# Side-chain substitutions in a minibinder against a DUF7792 protein

The target is a DUF7792 domain-containing protein from commelinids.

Target sequence: MDDLKASLARPIQLAEQVIKWADEAQTCRQECQDLKAKLERLSTLLRQAARADLYERPARRILEDTDKALDKAAALLERCCGHGFVRRVFTIIPAGSFKKASYLLDNSLRDLTWILRVSNYAASDEDEEDDHIGLPPIAQNEPILFLIWEQIAVLQYGGLEARADAAASVVSLARDNDRYGRLIIEEDGVPPLLRLIKEDAPTRRRAPRSPSGSSAATPSASTS

Starting binder: SRIEEIIEDLTEEAREVIEALSKLSEDDDDDDDELSEVKKAILILVIKHVLSKYGLDSSDFIRIYREELKDIDDEEDLRKFFARLVPEIL

In silico complex, binder last:
Amino acid sequence: MDDLKASLARPIQLAEQVIKWADEAQTCRQECQDLKAKLERLSTLLRQAARADLYERPARRILEDTDKALDKAAALLERCCGHGFVRRVFTIIPAGSFKKASYLLDNSLRDLTWILRVSNYAASDEDEEDDHIGLPPIAQNEPILFLIWEQIAVLQYGGLEARADAAASVVSLARDNDRYGRLIIEEDGVPPLLRLIKEDAPTRRRAPRSPSGSSAATPSASTS
Amino acid sequence: SRIEEIIEDLTEEAREVIEALSKLSEDDDDDDDELSEVKKAILILVIKHVLSKYGLDSSDFIRIYREELKDIDDEEDLRKFFARLVPEIL
Repeated sequence: MDDLKASLARPIQLAEQVIKWADEAQTCRQECQDLKAKLERLSTLLRQAARADLYERPARRILEDTDKALDKAAALLERCCGHGFVRRVFTIIPAGSFKKASYLLDNSLRDLTWILRVSNYAASDEDEEDDHIGLPPIAQNEPILFLIWEQIAVLQYGGLEARADAAASVVSLARDNDRYGRLIIEEDGVPPLLRLIKEDAPTRRRAPRSPSGSSAATPSASTS
Repeated sequence: SRIEEIIEDLTEEAREVIEALSKLSEDDDDDDDELSEVKKAILILVIKHVLSKYGLDSSDFIRIYREELKDIDDEEDLRKFFARLVPEIL
């Protein structure tokens, strides 16, 4: 649990620093302001993630990619802030550098929006943009992994009936294919399955989509 | 030792599953075969989960002993089963 929250400290701090560099830019000022807008949205999502109980496995991959995106944006914007001789060096920025940085930041924004949504947190108004694409960038080219992540997320964060349906799906997937069973284990699907089994048995009341029931999950996803 | 640690971990997790699933079947006997298959599938997932934490692959071994799992109902039988299983995987 604490490892994931600790992993958020660096990208939050780095996003703030890069936003400051965007304001101090001496060259490529319009492109820096365009990146700043994305960095501000990213900072907002990262702070929401710091308060959320996220599905840890895909969240770690998203944060690794987000760190890389921020590192590239930071290197680019730092070059735009130079003075005198250093400024002359920074005017030699490869073609497409801002487009590449912008693309990586867009991927991070879509991934963070997705992980916050499936971890039972509402995304901002930009949800409509991300919804039309379907798969988040972190799951691009991995449709089976995405299917498994969605079931485990429902199992972890859903209401009781949705969790029961996801549990049946997870068990069925594991029975039908050893590769899917292995993915379910690797992606931490077993602990939330066990929590449901242990808490569901005797008190299967009609809990009607009750918001207060959504906090039943514990954050000890990978322990023995 | 390490073997005993793995056996104890497996035994405790499997016992917890059996106890939880026994509560679900207390008052309904007409679904015994389906519940046994679900219990077996969940136990297999749990066994693989615990063994994966030690870097162990149990797929071949569980395939051989799959039917035995559904008949195991107490801690002593679980411990005996895992005492056989773990050395064969190592």

Nothing here was measured: every structure and every outcome is a computed prediction.

## 1. I42→G

For the I42→G variant, the predicted binding affinity declines sharply. In the starting design, I42 on the binder's second helix rests against target I197. With glycine there, no reliable bound arrangement emerges. Glycine removes the hydrophobic side chain and also favors helices poorly, so either effect could be responsible. The starting sequence remains the working design.

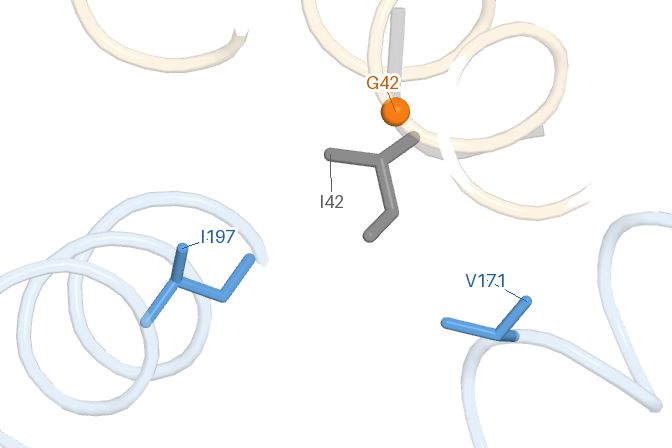
I42→G near target V171 and I197, with the variant laid onto the earlier pose, the old side chain in gray, the new in orange and target residues in blue. Throughout, dashed lines are the polar contacts of just the one model drawn; the description keeps to bonds found in a majority of the models.

## 2. A20→L/L21→A

If this binder is edited by A20→L/L21→A, it is expected to bind about as strongly. On the binder's first helix, A20 lies against target I197, which the larger leucine only grazes as the binder repositions. Position 21 has no consistent contact either way, and binder E16 loses its salt bridge to target K198. The added bulk brings no evident benefit, and the pair is not kept.

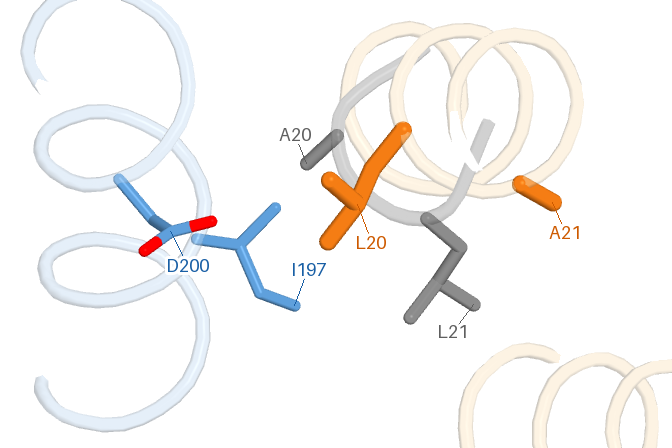
A20→L/L21→A near target I197 and D200, with the old binder laid onto the new pose.

## 3. S52→R

The S52→R variant is predicted to bind the target better. The short serine on the binder's second helix only brushes target I185, whereas arginine reaches far enough to lie against target E186. A positive side chain plausibly suits this acidic neighbor, although no salt bridge is established. R52 joins the working design.

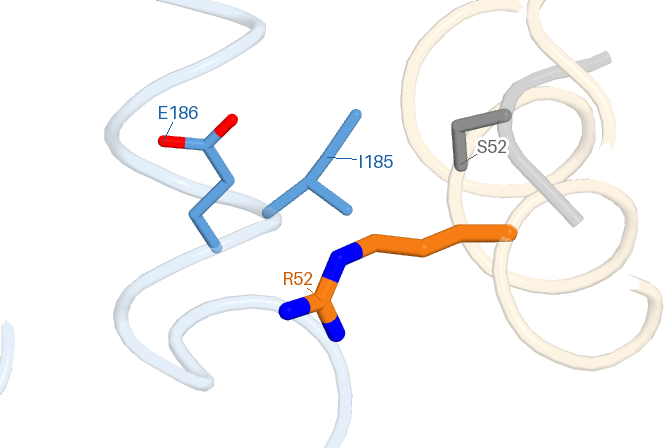
S52→R with target I185 and E186.

## 4. L45→T

With L45→T, the modelled affinity falls steeply. Binder L45, in the middle of the second helix, covers target A174, G181 and I185, and the threonine variant yields no trustworthy complex. Alanine and glycine leave room on a helix surface for a partner's side chain. Threonine is probably too short and polar to fill that space, and leucine stays.

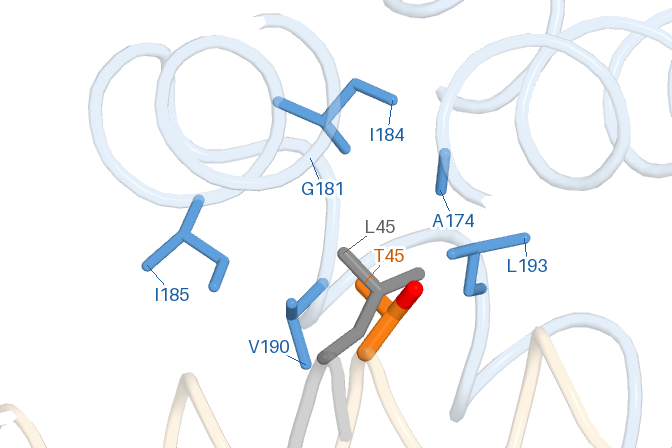
L45→T with target A174, G181, I185 and their neighbors.

## 5. A41→T

Editing the binder by A41→T is predicted to make it bind more strongly. A41, a turn before L45, touches target R175, and threonine extends that contact to target V171 and A174. Binder E37 also settles against R175 and binder V38 against V171, while binder A20 loosens from target I197.

Threonine's modest extra bulk seems to fill a gap here. Compare position 45, where the same residue replaces something larger: a side chain's value depends on the space available. T41 is carried forward.

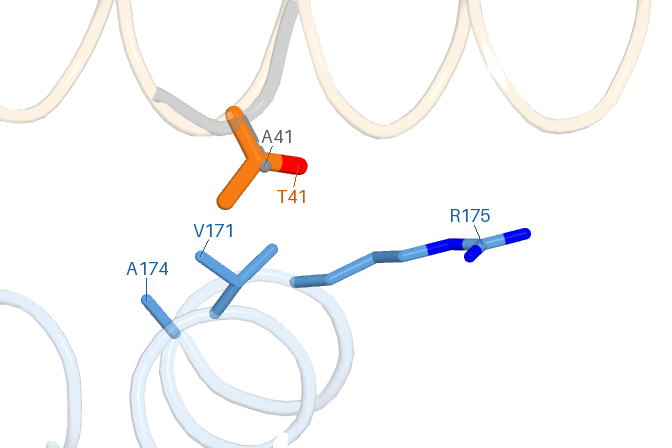
A41→T with target V171, A174 and R175.

## 6. E34→D/L45→F

The E34→D/L45→F variant binds the target worse in the prediction. At binder position 34, early in the second helix, aspartate preserves the salt bridge to target R175. Phenylalanine keeps leucine's partners and adds target V170, I184, V190 and L193, but binder T41 loses touch with target A174.

A wider set of contacts need not mean a better fit. The ring may crowd its neighbors, or the shorter acid may pair less comfortably; this variant cannot separate the two. Neither is adopted.

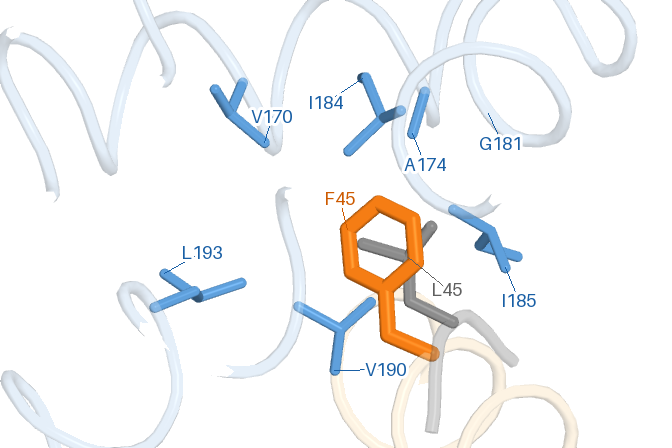
L45→F with target A174, G181, I185 and the surrounding V170, I184, V190 and L193.

## 7. A20→L/H49→Y

For A20→L/H49→Y, the computed affinity declines. Leucine firms up the binder's faint contact with target I197, and tyrosine, on the second helix, meets target V190 and P191 just as histidine does. Elsewhere, binder R66 loses a salt bridge to target D178.

A20→L was part of a neutral pair in variant 2, which casts some suspicion on the larger ring at 49. The background and accompanying substitution differ, however, so the cause stays open. The working design is unchanged.

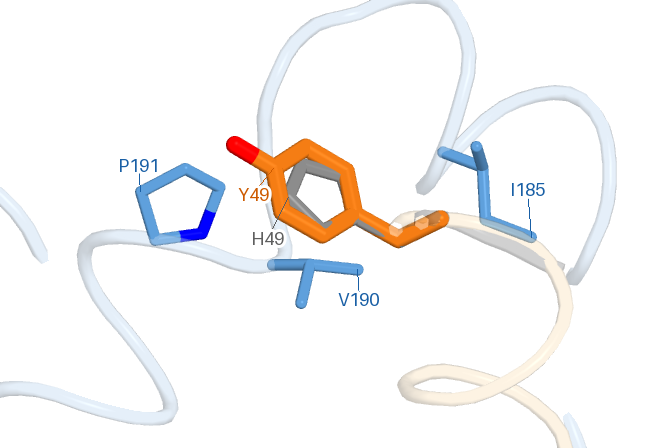
H49→Y with target I185, V190 and P191.

## 8. L24→R/D28→A

If the binder receives L24→R/D28→A, it is expected to bind more strongly. Binder position 24 is on the first helix and 28 is in the following loop. Neither holds a persistent target contact before or after, though the binder sits differently, so direct contacts do not explain the gain.

Both substitutions make an acidic binder less negative, which might matter, but neither can be credited alone. Both enter the working design.

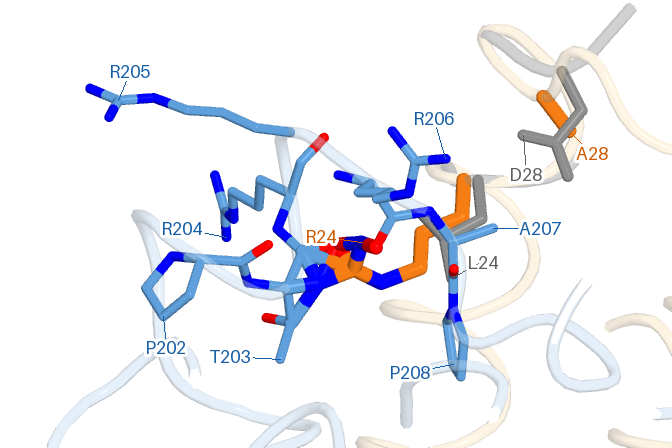
L24→R/D28→A near target P202 through P208, with the old binder laid onto the new pose.

## 9. R24→Y

The R24→Y variant is predicted to bind the target worse. Binder R24 has no regular partner, while tyrosine grazes target D200 in an altered docking arrangement. That glancing contact apparently does not make up for losing arginine, whose contribution may be indirect. R24 is retained.

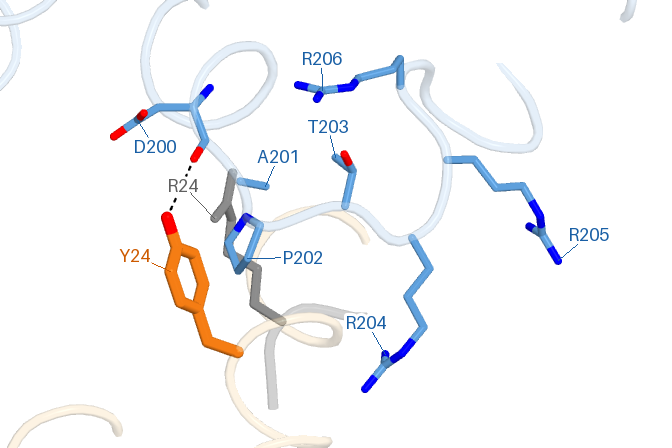
R24→Y with target D200 through R206.

## 10. R24→M

For the R24→M variant, predicted affinity also drops. Methionine makes a faint contact with target I197 that arginine lacks, and the binder again moves. Methionine is long and flexible like arginine but uncharged, so its result and tyrosine's both fit a role for positive charge without proving one. Arginine stays.

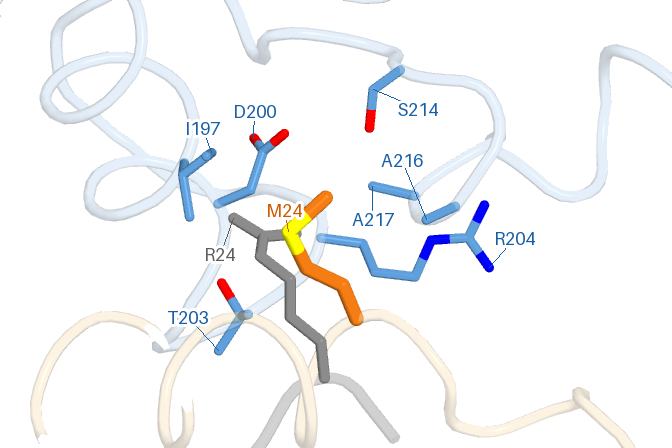
R24→M with nearby target residues including I197, D200 and R204.

## 11. R24→A/H49→Q

Edited by R24→A/H49→Q, the binder is expected to bind less strongly. In a changed orientation, binder A24 gains a contact with target R204. Binder Q49 keeps target V190 but loses P191, perhaps because histidine's flat ring sits better against proline. Removing R24 is already unfavorable in other variants, so the cost of glutamine is uncertain. Both substitutions are dropped.

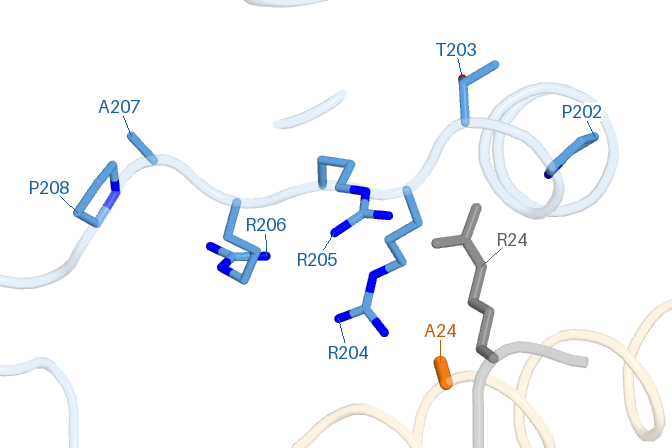
R24→A with target P202 through P208, including R204.

## 12. E13→Y/E34→A

The E13→Y/E34→A variant is modelled as a weaker binder. In the working design, E13 on the first helix forms a salt bridge with target K198, and binder E34 forms one with target R175. Both pairings disappear and the binder resettles, with tyrosine against target L194 and alanine lacking a stable partner. The new hydrophobic contact seems a poor exchange for the charge pairs, though their separate worth is unresolved. Both glutamates remain.

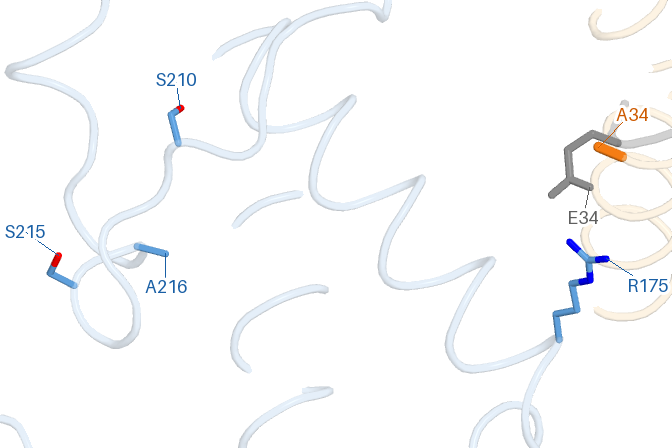
E34→A with target R175, S210, S215 and A216.

## 13. E37→Y

For E37→Y, the computed binding affinity goes down. Binder E37, on the second helix, both lies along target R175 and forms a salt bridge with it. Tyrosine preserves the physical contact but cannot supply the negative charge, and the binder's placement changes. This single substitution suggests that R175 is better served by an acid than by an aromatic ring. E37 is kept.

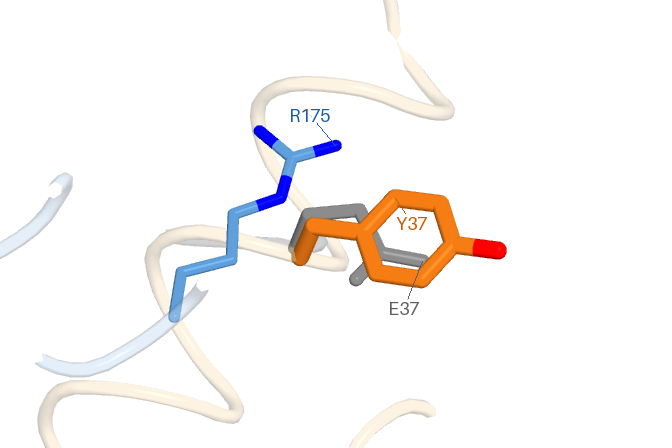
E37→Y with target R175.

## 14. L35→A

If L35→A is introduced, the binder is predicted to bind about as strongly. Although position 35 belongs to the binder's second helix, neither leucine nor alanine engages the target consistently. The binder moves, but the large side chain appears dispensable for binding. With no clear gain, the working design keeps leucine.

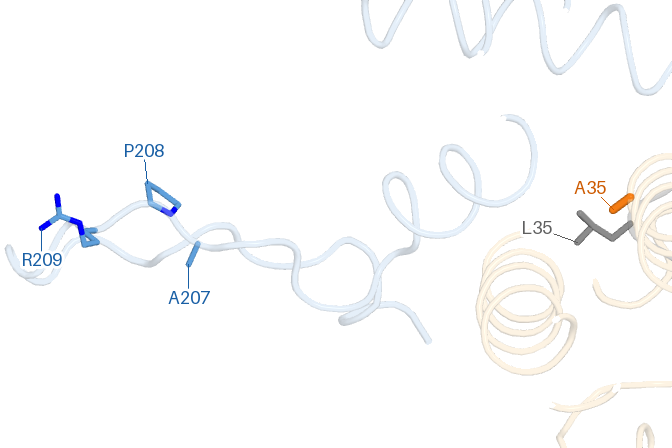
L35→A near target A207, P208 and R209.

## 15. R66→Y

The R66→Y variant is expected to bind the target worse. R66, on the binder's third helix, now only skims target D178; tyrosine loses even that contact, and the binder shifts. So light a contact hardly explains the result by itself, although attraction between opposite charges can act without close packing. R66 stays.

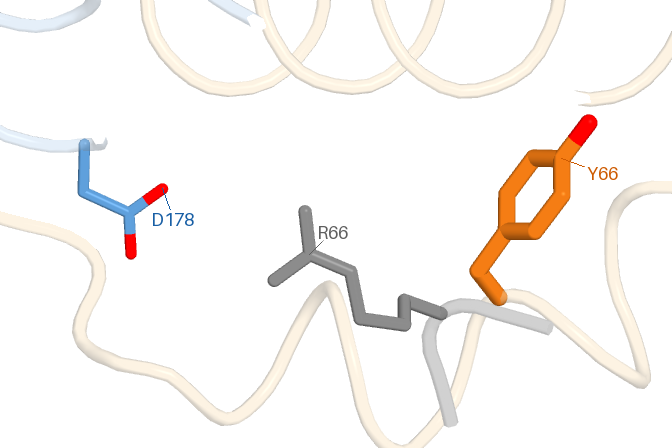
R66→Y with target D178.

## 16. I42→P

With I42→P, the predicted affinity falls drastically. Binder I42 spans target V171 and I197, while proline keeps only V171. As the binder is displaced, its E34 loses the salt bridge to target R175 and its V38 leaves V171.

Proline lacks the backbone hydrogen needed for helical hydrogen bonding, so distortion could explain the spreading damage. Like glycine in variant 1, it both gives up isoleucine's reach and disfavors the helix. I42 is retained.

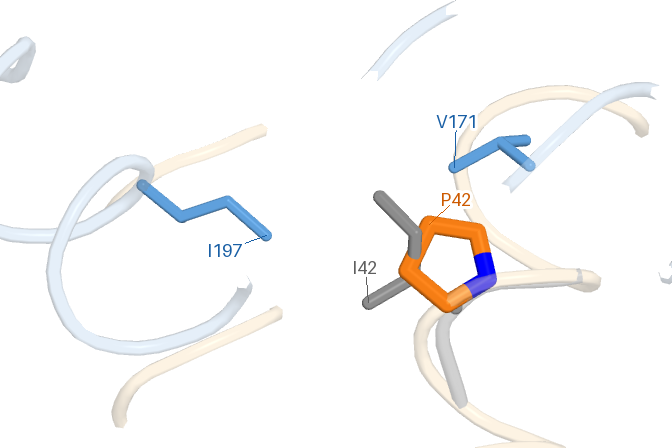
I42→P with target V171 and I197.

## 17. E34→M

Changing the binder by E34→M is predicted to weaken binding. The salt bridge from binder E34 to target R175 gives way to a marginal touch. In the new arrangement, binder R24 meets target D200, but binder E37 no longer lies along R175. Methionine is similar in length to glutamate, which points to the lost charge as the likely cause. E34 stays.

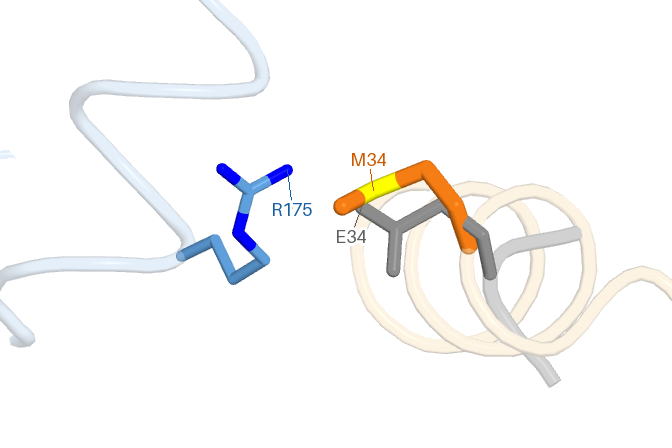
E34→M near target R175, with the old binder laid onto the new pose.

## The resulting design

The best design is variant 8, which carries L24→R/D28→A/A41→T/S52→R. It is predicted to bind far better than the starting design, and its interface is modelled with confidence.

Final binder: SRIEEIIEDLTEEAREVIEALSKRSEDADDDDDELSEVKKTILILVIKHVLRKYGLDSSDFIRIYREELKDIDDEEDLRKFFARLVPEIL

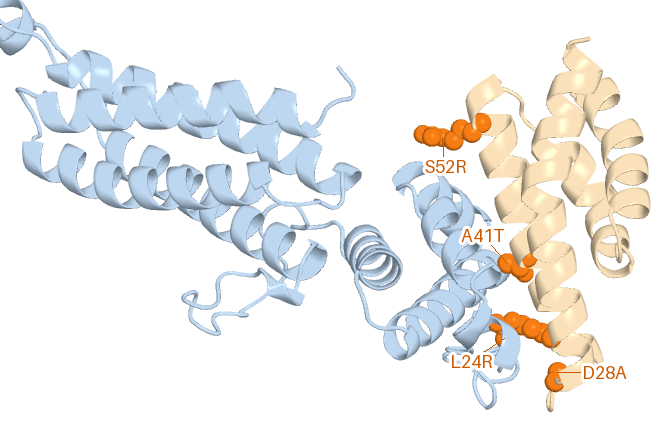
The whole final complex, with the target in pale blue, the binder in pale orange and side chains that differ from the start as orange spheres.

## What this target wants from a binder

The predictions favor an intact second helix presenting well-fitted, mostly hydrophobic side chains to the target's helices. Binder I42 spans target V171 and I197, and binder L45 covers target A174, G181 and I185; both positions appear to need a substantial aliphatic residue. Threonine suits binder position 41 better than alanine, reaching target V171, A174 and R175. Binder H49 against target V190 and P191 is worth keeping, though its replacements were never tested alone. Binder V38, V46 and K48 complete this surface at target V171, L194 and I185, respectively, and were not varied.

Around that center, the predictions favor complementary charges: glutamates at binder positions 34 and 37 for target R175, and arginine at 52 beside target E186. Binder E13 and E16 pair with target K198, though their individual value is untested. Binder R24, introduced with A28, and R66 are also preferred, for reasons the contacts leave unclear.

The changes to avoid, judging by the predictions, are glycine or proline at binder position 42, a short polar residue at 45, and neutral replacements for the acids facing target R175. Extra bulk also deserves caution, since every variant that introduces phenylalanine or tyrosine is predicted to bind worse, even when it gains contacts.